# Designing a two-helix binder against GrpE

The target is protein GrpE from Erysipelotrichaceae.

Target sequence: MEDNEKVVQPEEVHEEHLDKHEKKEHKEHKKLKDQIVELEIENAKLKNEYFKAYADAENFKKRNQSDMEVAKKYRIQSFAKEILQVLDNLERTLKNIEDKDSSLTKGIQMTYDQLVAALKNEGVEEILAIDQPLDPNLHHAILTEQKEGVEPGIIIEVLQKGYVLKDRLLRASLVKISE

Starting binder sequence: MDERDESRRAIRALARFLKRALKRFRREMREIERDGGDGGDVDPRFARILRRLYEIFAALLRLLEDAIDR

Every structure here is modelled, and every effect on binding comes from a computed interface score, not from an experiment.

1. Trial 1 carries two mutations in the binder's first helix, E3N and L18Y. Glu3, near the start of the helix, has no steady partner on the target, while Leu18, in the middle, only grazes the target's Val86. Against the baseline, the starting design, the pair is predicted to bind worse. Neither new side chain is placed with confidence, so there are no new contacts to interpret. One plausible contributor is Tyr18, which brings a larger ring and a polar hydroxyl to a spot beside an apolar valine, but the two mutations are not separated. The baseline stays as it was.

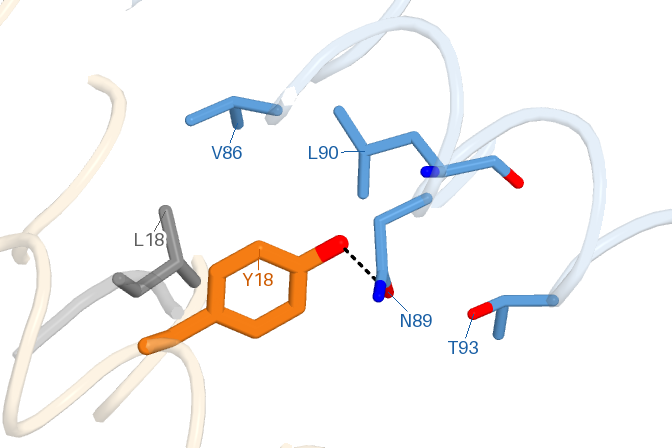
Close-up of L18Y, with the old side chain in gray, the new one in orange and target residues Val86, Asn89, Leu90 and Thr93 in blue. In every panel, a dashed line is a polar contact in that particular model; a bond that most other predictions lack is treated as absent in the text.

2. Trial 2 turns to the binder's second helix with L50W and A67Y. Leu50 sits against the target's Phe79, and Ala67, near the end of the helix, touches the target's Leu104. Predicted binding is unchanged by the double mutation. Trp50 still meets Phe79 and Tyr67 still meets Leu104. Nearby, the binder's Leu53 gains contact with Phe79, while Arg24 loses its packing against Glu82. Probably the larger aromatic groups keep the apolar contacts already present without adding much. The baseline is kept.

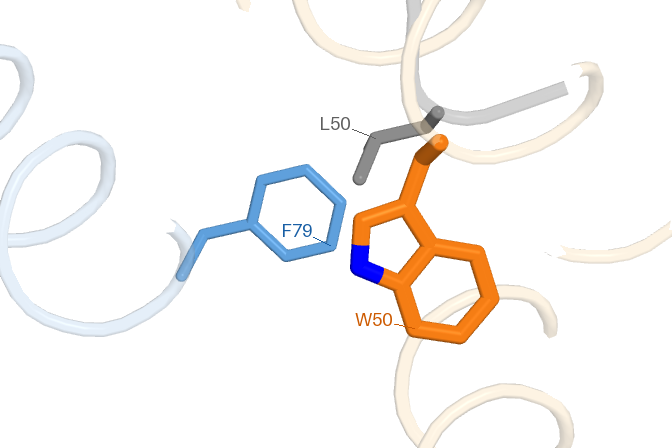
Close-up of L50W beside the target's Phe79.

3. Trial 3 combines L14F and E28A, both in the first helix. Leu14 nestles among the target's Asn89, Leu90 and Thr93; Glu28, further along, makes only slight contact with Arg75. The calculation disfavors this combination, and the baseline is retained. Neither Phe14 nor Ala28 has a reliable modelled position. A rigid aromatic ring may be harder to fit than leucine among those three residues, though the removal of Glu28's charge could also play a part.

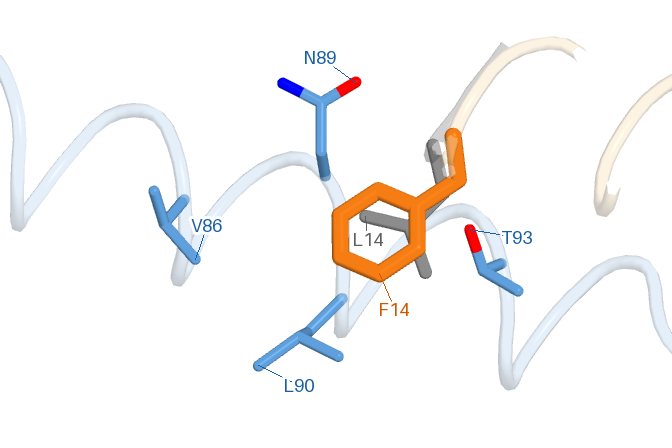
Close-up of L14F near target residues Val86, Asn89, Leu90 and Thr93.

4. Trial 4 is a single mutation, A67S, near the end of the second helix, where Ala67 lies against the target's Leu104. The variant ranks level with the baseline, which does not change. Ser67 keeps the contact with Leu104. Serine is only slightly larger than alanine, so its added hydroxyl probably costs little here.

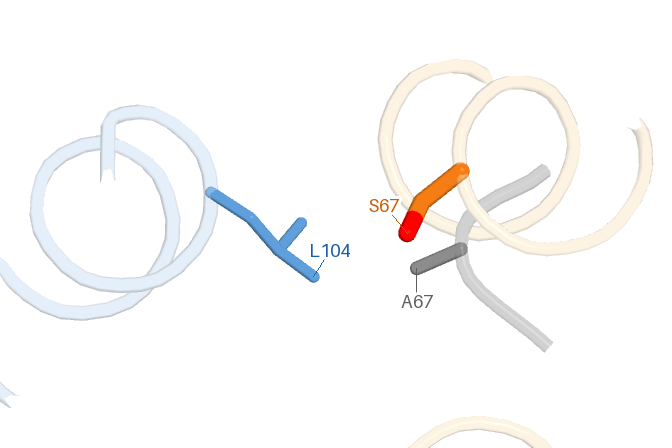
Close-up of A67S at the target's Leu104.

5. Trial 5 places I11R and F25L in the first helix. Ile11 makes an apolar contact with the target's Leu104, and Phe25 stacks its bulk against Phe79. Together the mutations are predicted to diminish binding, so neither is carried forward. The model gives no dependable placement for Arg11 or Leu25. Putting a positive charge where isoleucine met a leucine is a likely penalty, and the loss of an aromatic ring at Phe79 is another candidate; this trial cannot divide the blame.

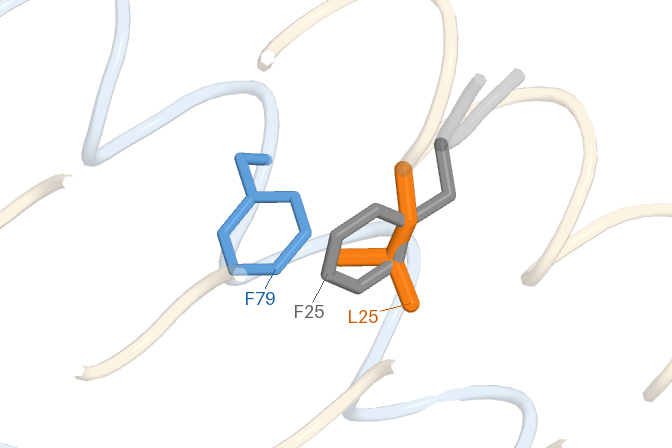
Close-up of F25L beside the target's Phe79.

6. Trial 6 alters the second helix twice, with F46Y and L60N. Phe46, near the start of that helix, covers the target's Arg75 and Ile76. Leu60, further along, fits against Ile108 and Thr111. Predicted binding is greatly reduced, and the baseline stands. Both new residues are too uncertainly placed for their contacts to be read. Asparagine is polar and shorter in reach than leucine's apolar side chain would suggest for this site, so L60N probably contributes, but the share due to the new hydroxyl at position 46 is unknown.

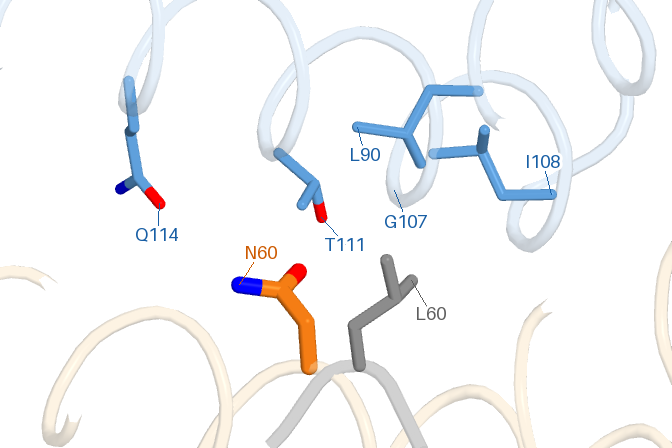
Close-up of L60N near target residues Leu90, Gly107, Ile108, Thr111 and Gln114.

7. Trial 7 pairs E28D in the first helix with I56K in the second. Glu28 lies lightly near the target's Arg75, and Ile56 is in apolar contact with Leu115. Predicted binding holds steady, and the baseline remains in place. Asp28 now sits close to Glu82, a pairing of like charges, while Lys56 leans on Gln114 instead of Leu115. Elsewhere the binder's Ile11 gains Ile97, but Leu53 loses Ile83, Leu63 loses Gly107 and Leu64 loses Ile108. Lysine's long carbon chain can perhaps still cover a polar neighbor such as Gln114, which would help explain the tolerance.

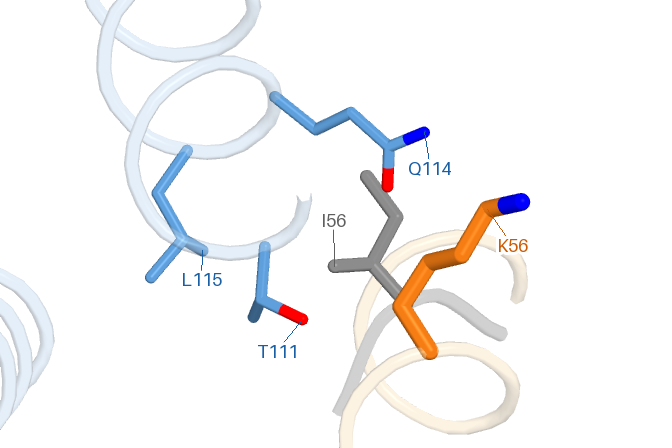
Close-up of I56K near target residues Thr111, Gln114 and Leu115.

8. Trial 8 tests I49V alone. Ile49, in the first half of the second helix, rests against the target's Glu122. The calculation sees no real difference from the baseline, which is kept. Val49 maintains the contact with Glu122. The two side chains are both branched and apolar and differ by one carbon, so a neutral result is unsurprising.

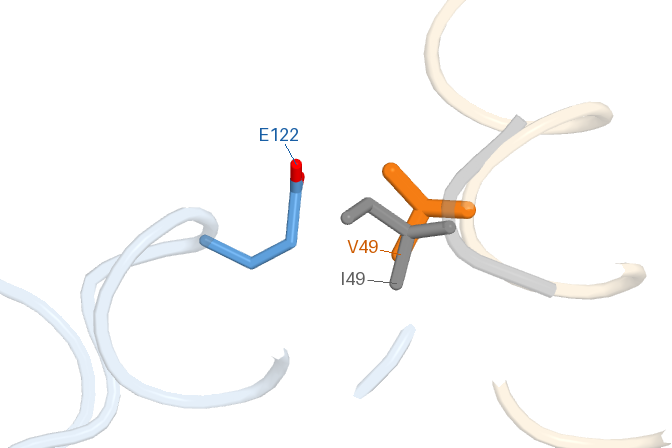
Close-up of I49V at the target's Glu122.

9. Trial 9 replaces two arginines with glutamine, R4Q and R45Q. Arg4, at the beginning of the first helix, only brushes the target's Glu98. Arg45, at the beginning of the second, forms a salt bridge with Glu122, and its side chain hydrogen-bonds to the backbone of Asn121. The double mutant ranks about equal to the baseline, and neither change is adopted. Gln4 stays loosely near Glu98, and Gln45 keeps just a light contact with Glu122. Glutamine has no charge to form a salt bridge, so the one at Arg45 probably adds little to the prediction.

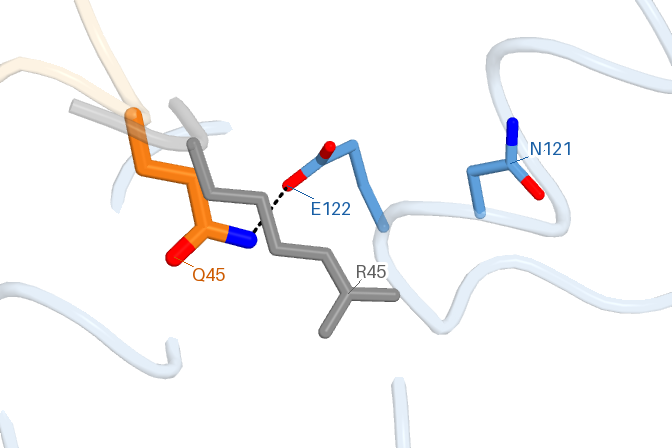
Close-up of R45Q near target residues Asn121 and Glu122.

10. Trial 10 returns to position 3 with E3L alone. Glu3 has no lasting contact with the target in the baseline. Predicted binding is essentially unaffected, and the baseline is unaltered. Leu3 finds no steady partner either. With nothing on the target to press against, an apolar side chain here likely has little to offer.

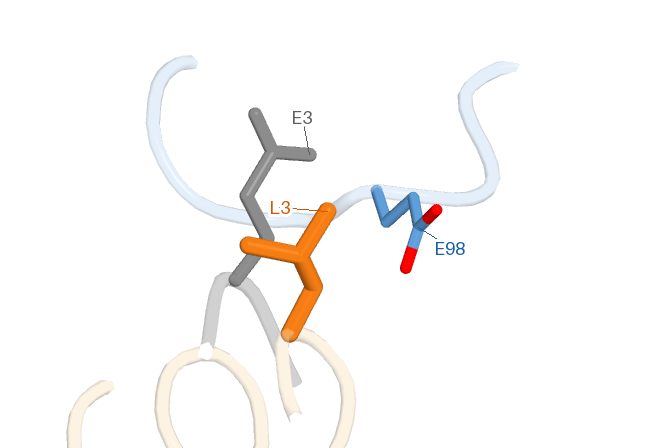
Close-up of E3L near the target's Glu98.

11. Trial 11 is the single mutation A21I, in the middle of the first helix. Ala21 is small and just reaches the target's Val86. This variant is predicted to bind better than the baseline, so A21I is carried forward. Ile21 makes light contact with both Glu82 and Val86, while the binder's Ile56 loses its contact with Leu115. The larger apolar side chain probably covers more of the surface near Val86, although such modest contacts explain the gain only in part.

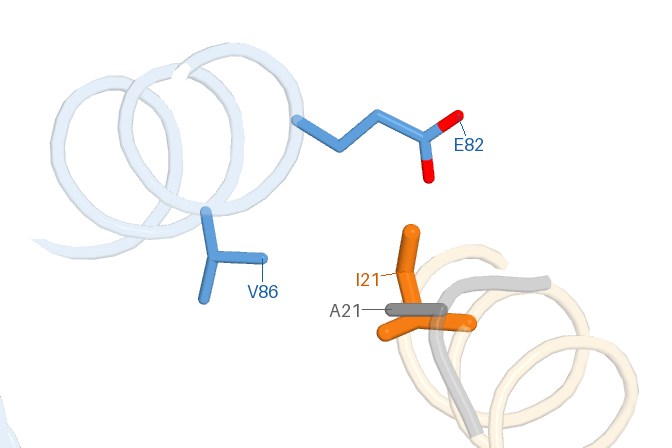
Close-up of A21I near target residues Glu82 and Val86.

12. Trial 12 adds E28L and R45D to the baseline that now contains Ile21. In this model Glu28 lies against the target's Phe79, and Arg45 forms a salt bridge with Glu122 while sitting near the like-charged Lys166. Predicted binding is not appreciably changed, so the baseline is kept. Leu28 has only a loose contact with Phe79, and Asp45 has no steady partner. The binder's Arg48 forms a salt bridge with Glu122 instead, Leu53 gains Phe79 and Phe57 gains Ile83. The replacement salt bridge from Arg48 may offset the loss of Arg45's.

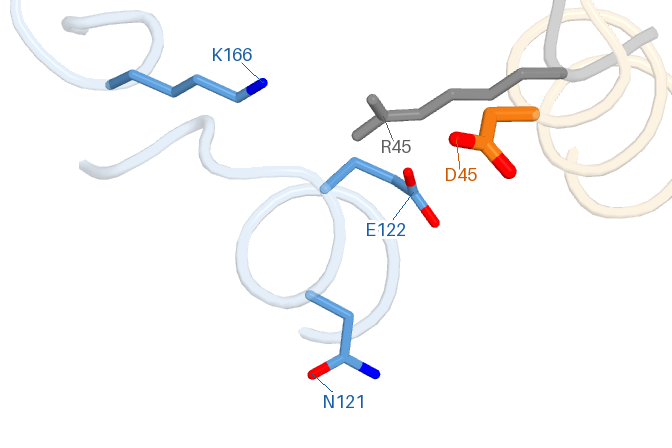
Close-up of R45D near target residues Asn121, Glu122 and Lys166.

13. Trial 13 mutates two phenylalanines of the first helix, F17W and F25L. Phe17 is packed among the target's Gln85, Val86 and Asn89; Phe25 contacts Phe79 and Ile83. The calculation ranks the pair worse than the baseline, which is retained. Trp17 keeps Gln85 and Asn89 but loses Val86, and Leu25 keeps Phe79 but loses Ile83. The binder's Ser7, Ile11 and Phe46 each lose a contact too, while Leu53 and Phe57 each gain one. Both mutated positions give up an apolar neighbor, a likely reason for the decline, but their effects cannot be separated.

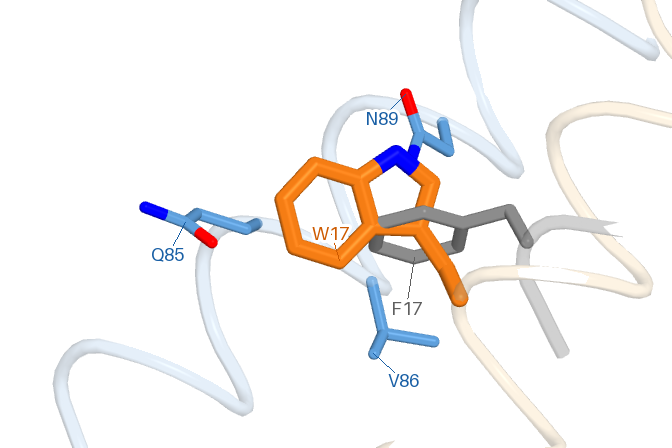
Close-up of F17W near target residues Gln85, Val86 and Asn89.

14. Trial 14 joins L18F in the first helix to F46V in the second. Leu18 touches the target's Val86 lightly, whereas Phe46 spans Arg75, Ile76 and Phe79. The combination is predicted to bind worse, and the baseline stays. Phe18 actually gains firmer contact with Val86 and Leu90, but Val46 keeps no steady contact with the target. Valine is much smaller than phenylalanine, so the lost coverage at position 46 plausibly outweighs the gain at position 18.

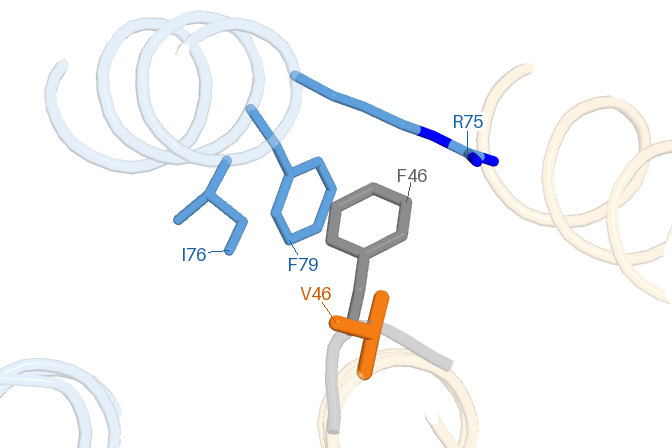
Close-up of F46V near target residues Arg75, Ile76 and Phe79.

15. Trial 15 brings S7Q and F17M to the first helix. The side chain of Ser7 hydrogen-bonds to the backbone of the target's Asn96 and Glu98 and also touches Ile97. Phe17 contacts Gln85, Val86 and Asn89. Predicted binding is improved, and both mutations enter the baseline. Gln7 gives up the hydrogen bonds for light contacts with Ile97, Glu98 and Leu104; Met17 keeps Gln85 and Val86 but not Asn89. The binder's Ile56 and Phe57 gain Leu115 and Ile83, while Ile11, Leu14 and Asp41 each lose a contact. Methionine's flexible, apolar side chain may suit the surface around Val86, but the contacts do not clearly account for the gain, nor show which mutation provides it.

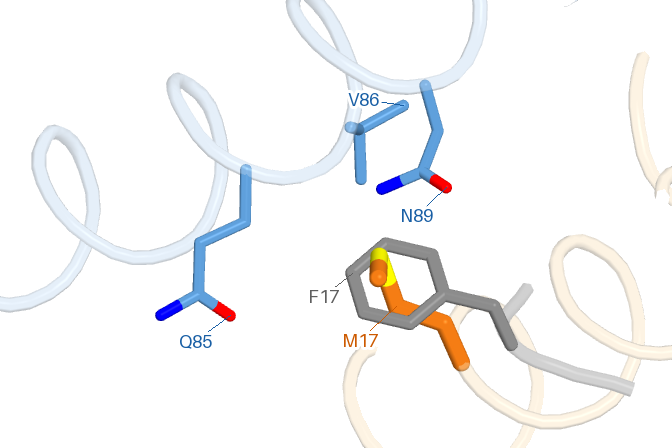
Close-up of F17M near target residues Gln85, Val86 and Asn89.

16. Trial 16 makes A10M in the first helix and V42S in the loop between the helices. Neither Ala10 nor Val42 has a steady contact with the target. The double mutant ranks better than the baseline, and both changes are carried forward. Met10 now lies against the target's Arg92 and Thr93. Ser42 still touches nothing steadily, but the neighboring Asp43 forms a salt bridge with Arg75. The longer side chain at position 10 probably helps by reaching a surface that alanine cannot, though V42S may also contribute.

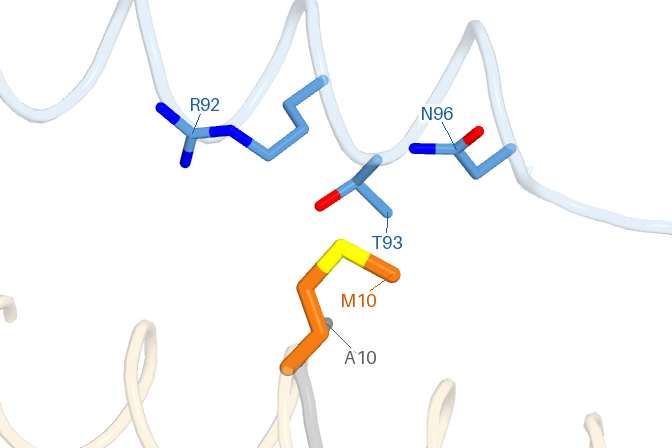
Close-up of A10M near target residues Arg92, Thr93 and Asn96.

17. Trial 17 is R34A, near the end of the first helix. Arg34 has no steady contact with the target. Predicted binding stays about the same, and the mutation is not adopted. Ala34 makes no contact either, while Met10 loses Thr93 and Ile21 loses Glu82. Since position 34 meets nothing on the target, its side chain probably matters little to the interface.

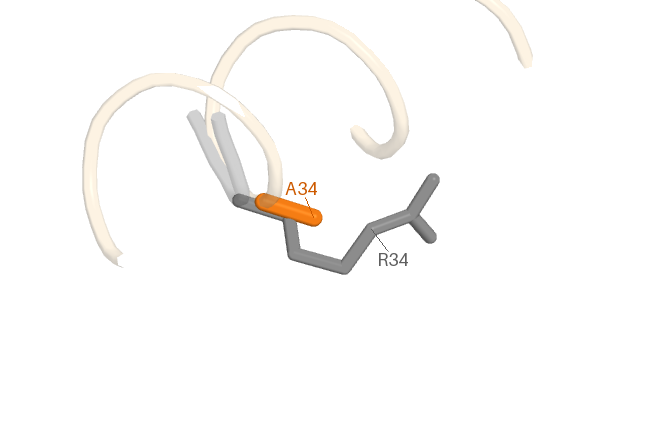
Close-up of R34A, with no target residue close enough to be drawn.

The overall best is therefore the baseline set in trial 16, which carries S7Q, A10M, F17M, A21I and V42S. It is predicted to bind far better than the starting design.

Final binder sequence: MDERDEQRRMIRALARMLKRILKRFRREMREIERDGGDGGDSDPRFARILRRLYEIFAALLRLLEDAIDR

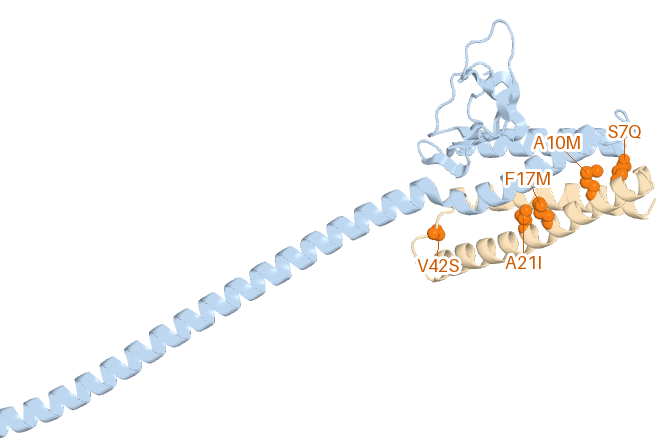
The whole final complex, with the target in pale blue, the binder in pale orange and the side chains that differ from the start as orange spheres.

What this target wants, as far as the predictions go, is two helices that lay a mostly apolar face along its own helices. In the final model, the binder's first helix supplies Leu14, Met17, Leu18, Ile21 and Phe25, which meet target residues from Phe79 to Leu90. The second supplies Phe46, Leu50, Leu53, Ile56, Phe57, Leu60, Leu63 and Leu64, which extend the contact from Ile76 to Leu115.

Within that face, the predictions favor keeping Phe at 46 and Leu at 60: the trials that change them rank worse, though always with a second mutation present. The same caution applies to Leu14, Leu18 and Phe25. Position 17 seems to accept methionine, while tryptophan appears only in a pair that ranks worse. Position 21 gives the clearest lesson, because A21I improves the prediction on its own: a small residue beside Val86 can usefully become a larger apolar one. Met10 suggests the same for the surface at Arg92 and Thr93, with less certainty.

Charge fits best around the edges. Arg24 pairs with the target's Glu82 and Asp43 with Arg75, although no trial tests either by mutation. Arg45 pairs with Glu122 but looks replaceable, since glutamine and aspartate there both leave the prediction unchanged in paired trials. Positions 3, 34, 49 and 67 also tolerate the single substitutions tried, so they are reasonable places to adjust other properties.

The main thing to avoid is a polar or charged group in the apolar face, as the poor results for the pairs containing I11R and L60N suggest. The rule is not absolute: I56K is tolerated beside Gln114, where a long side chain still finds a partner.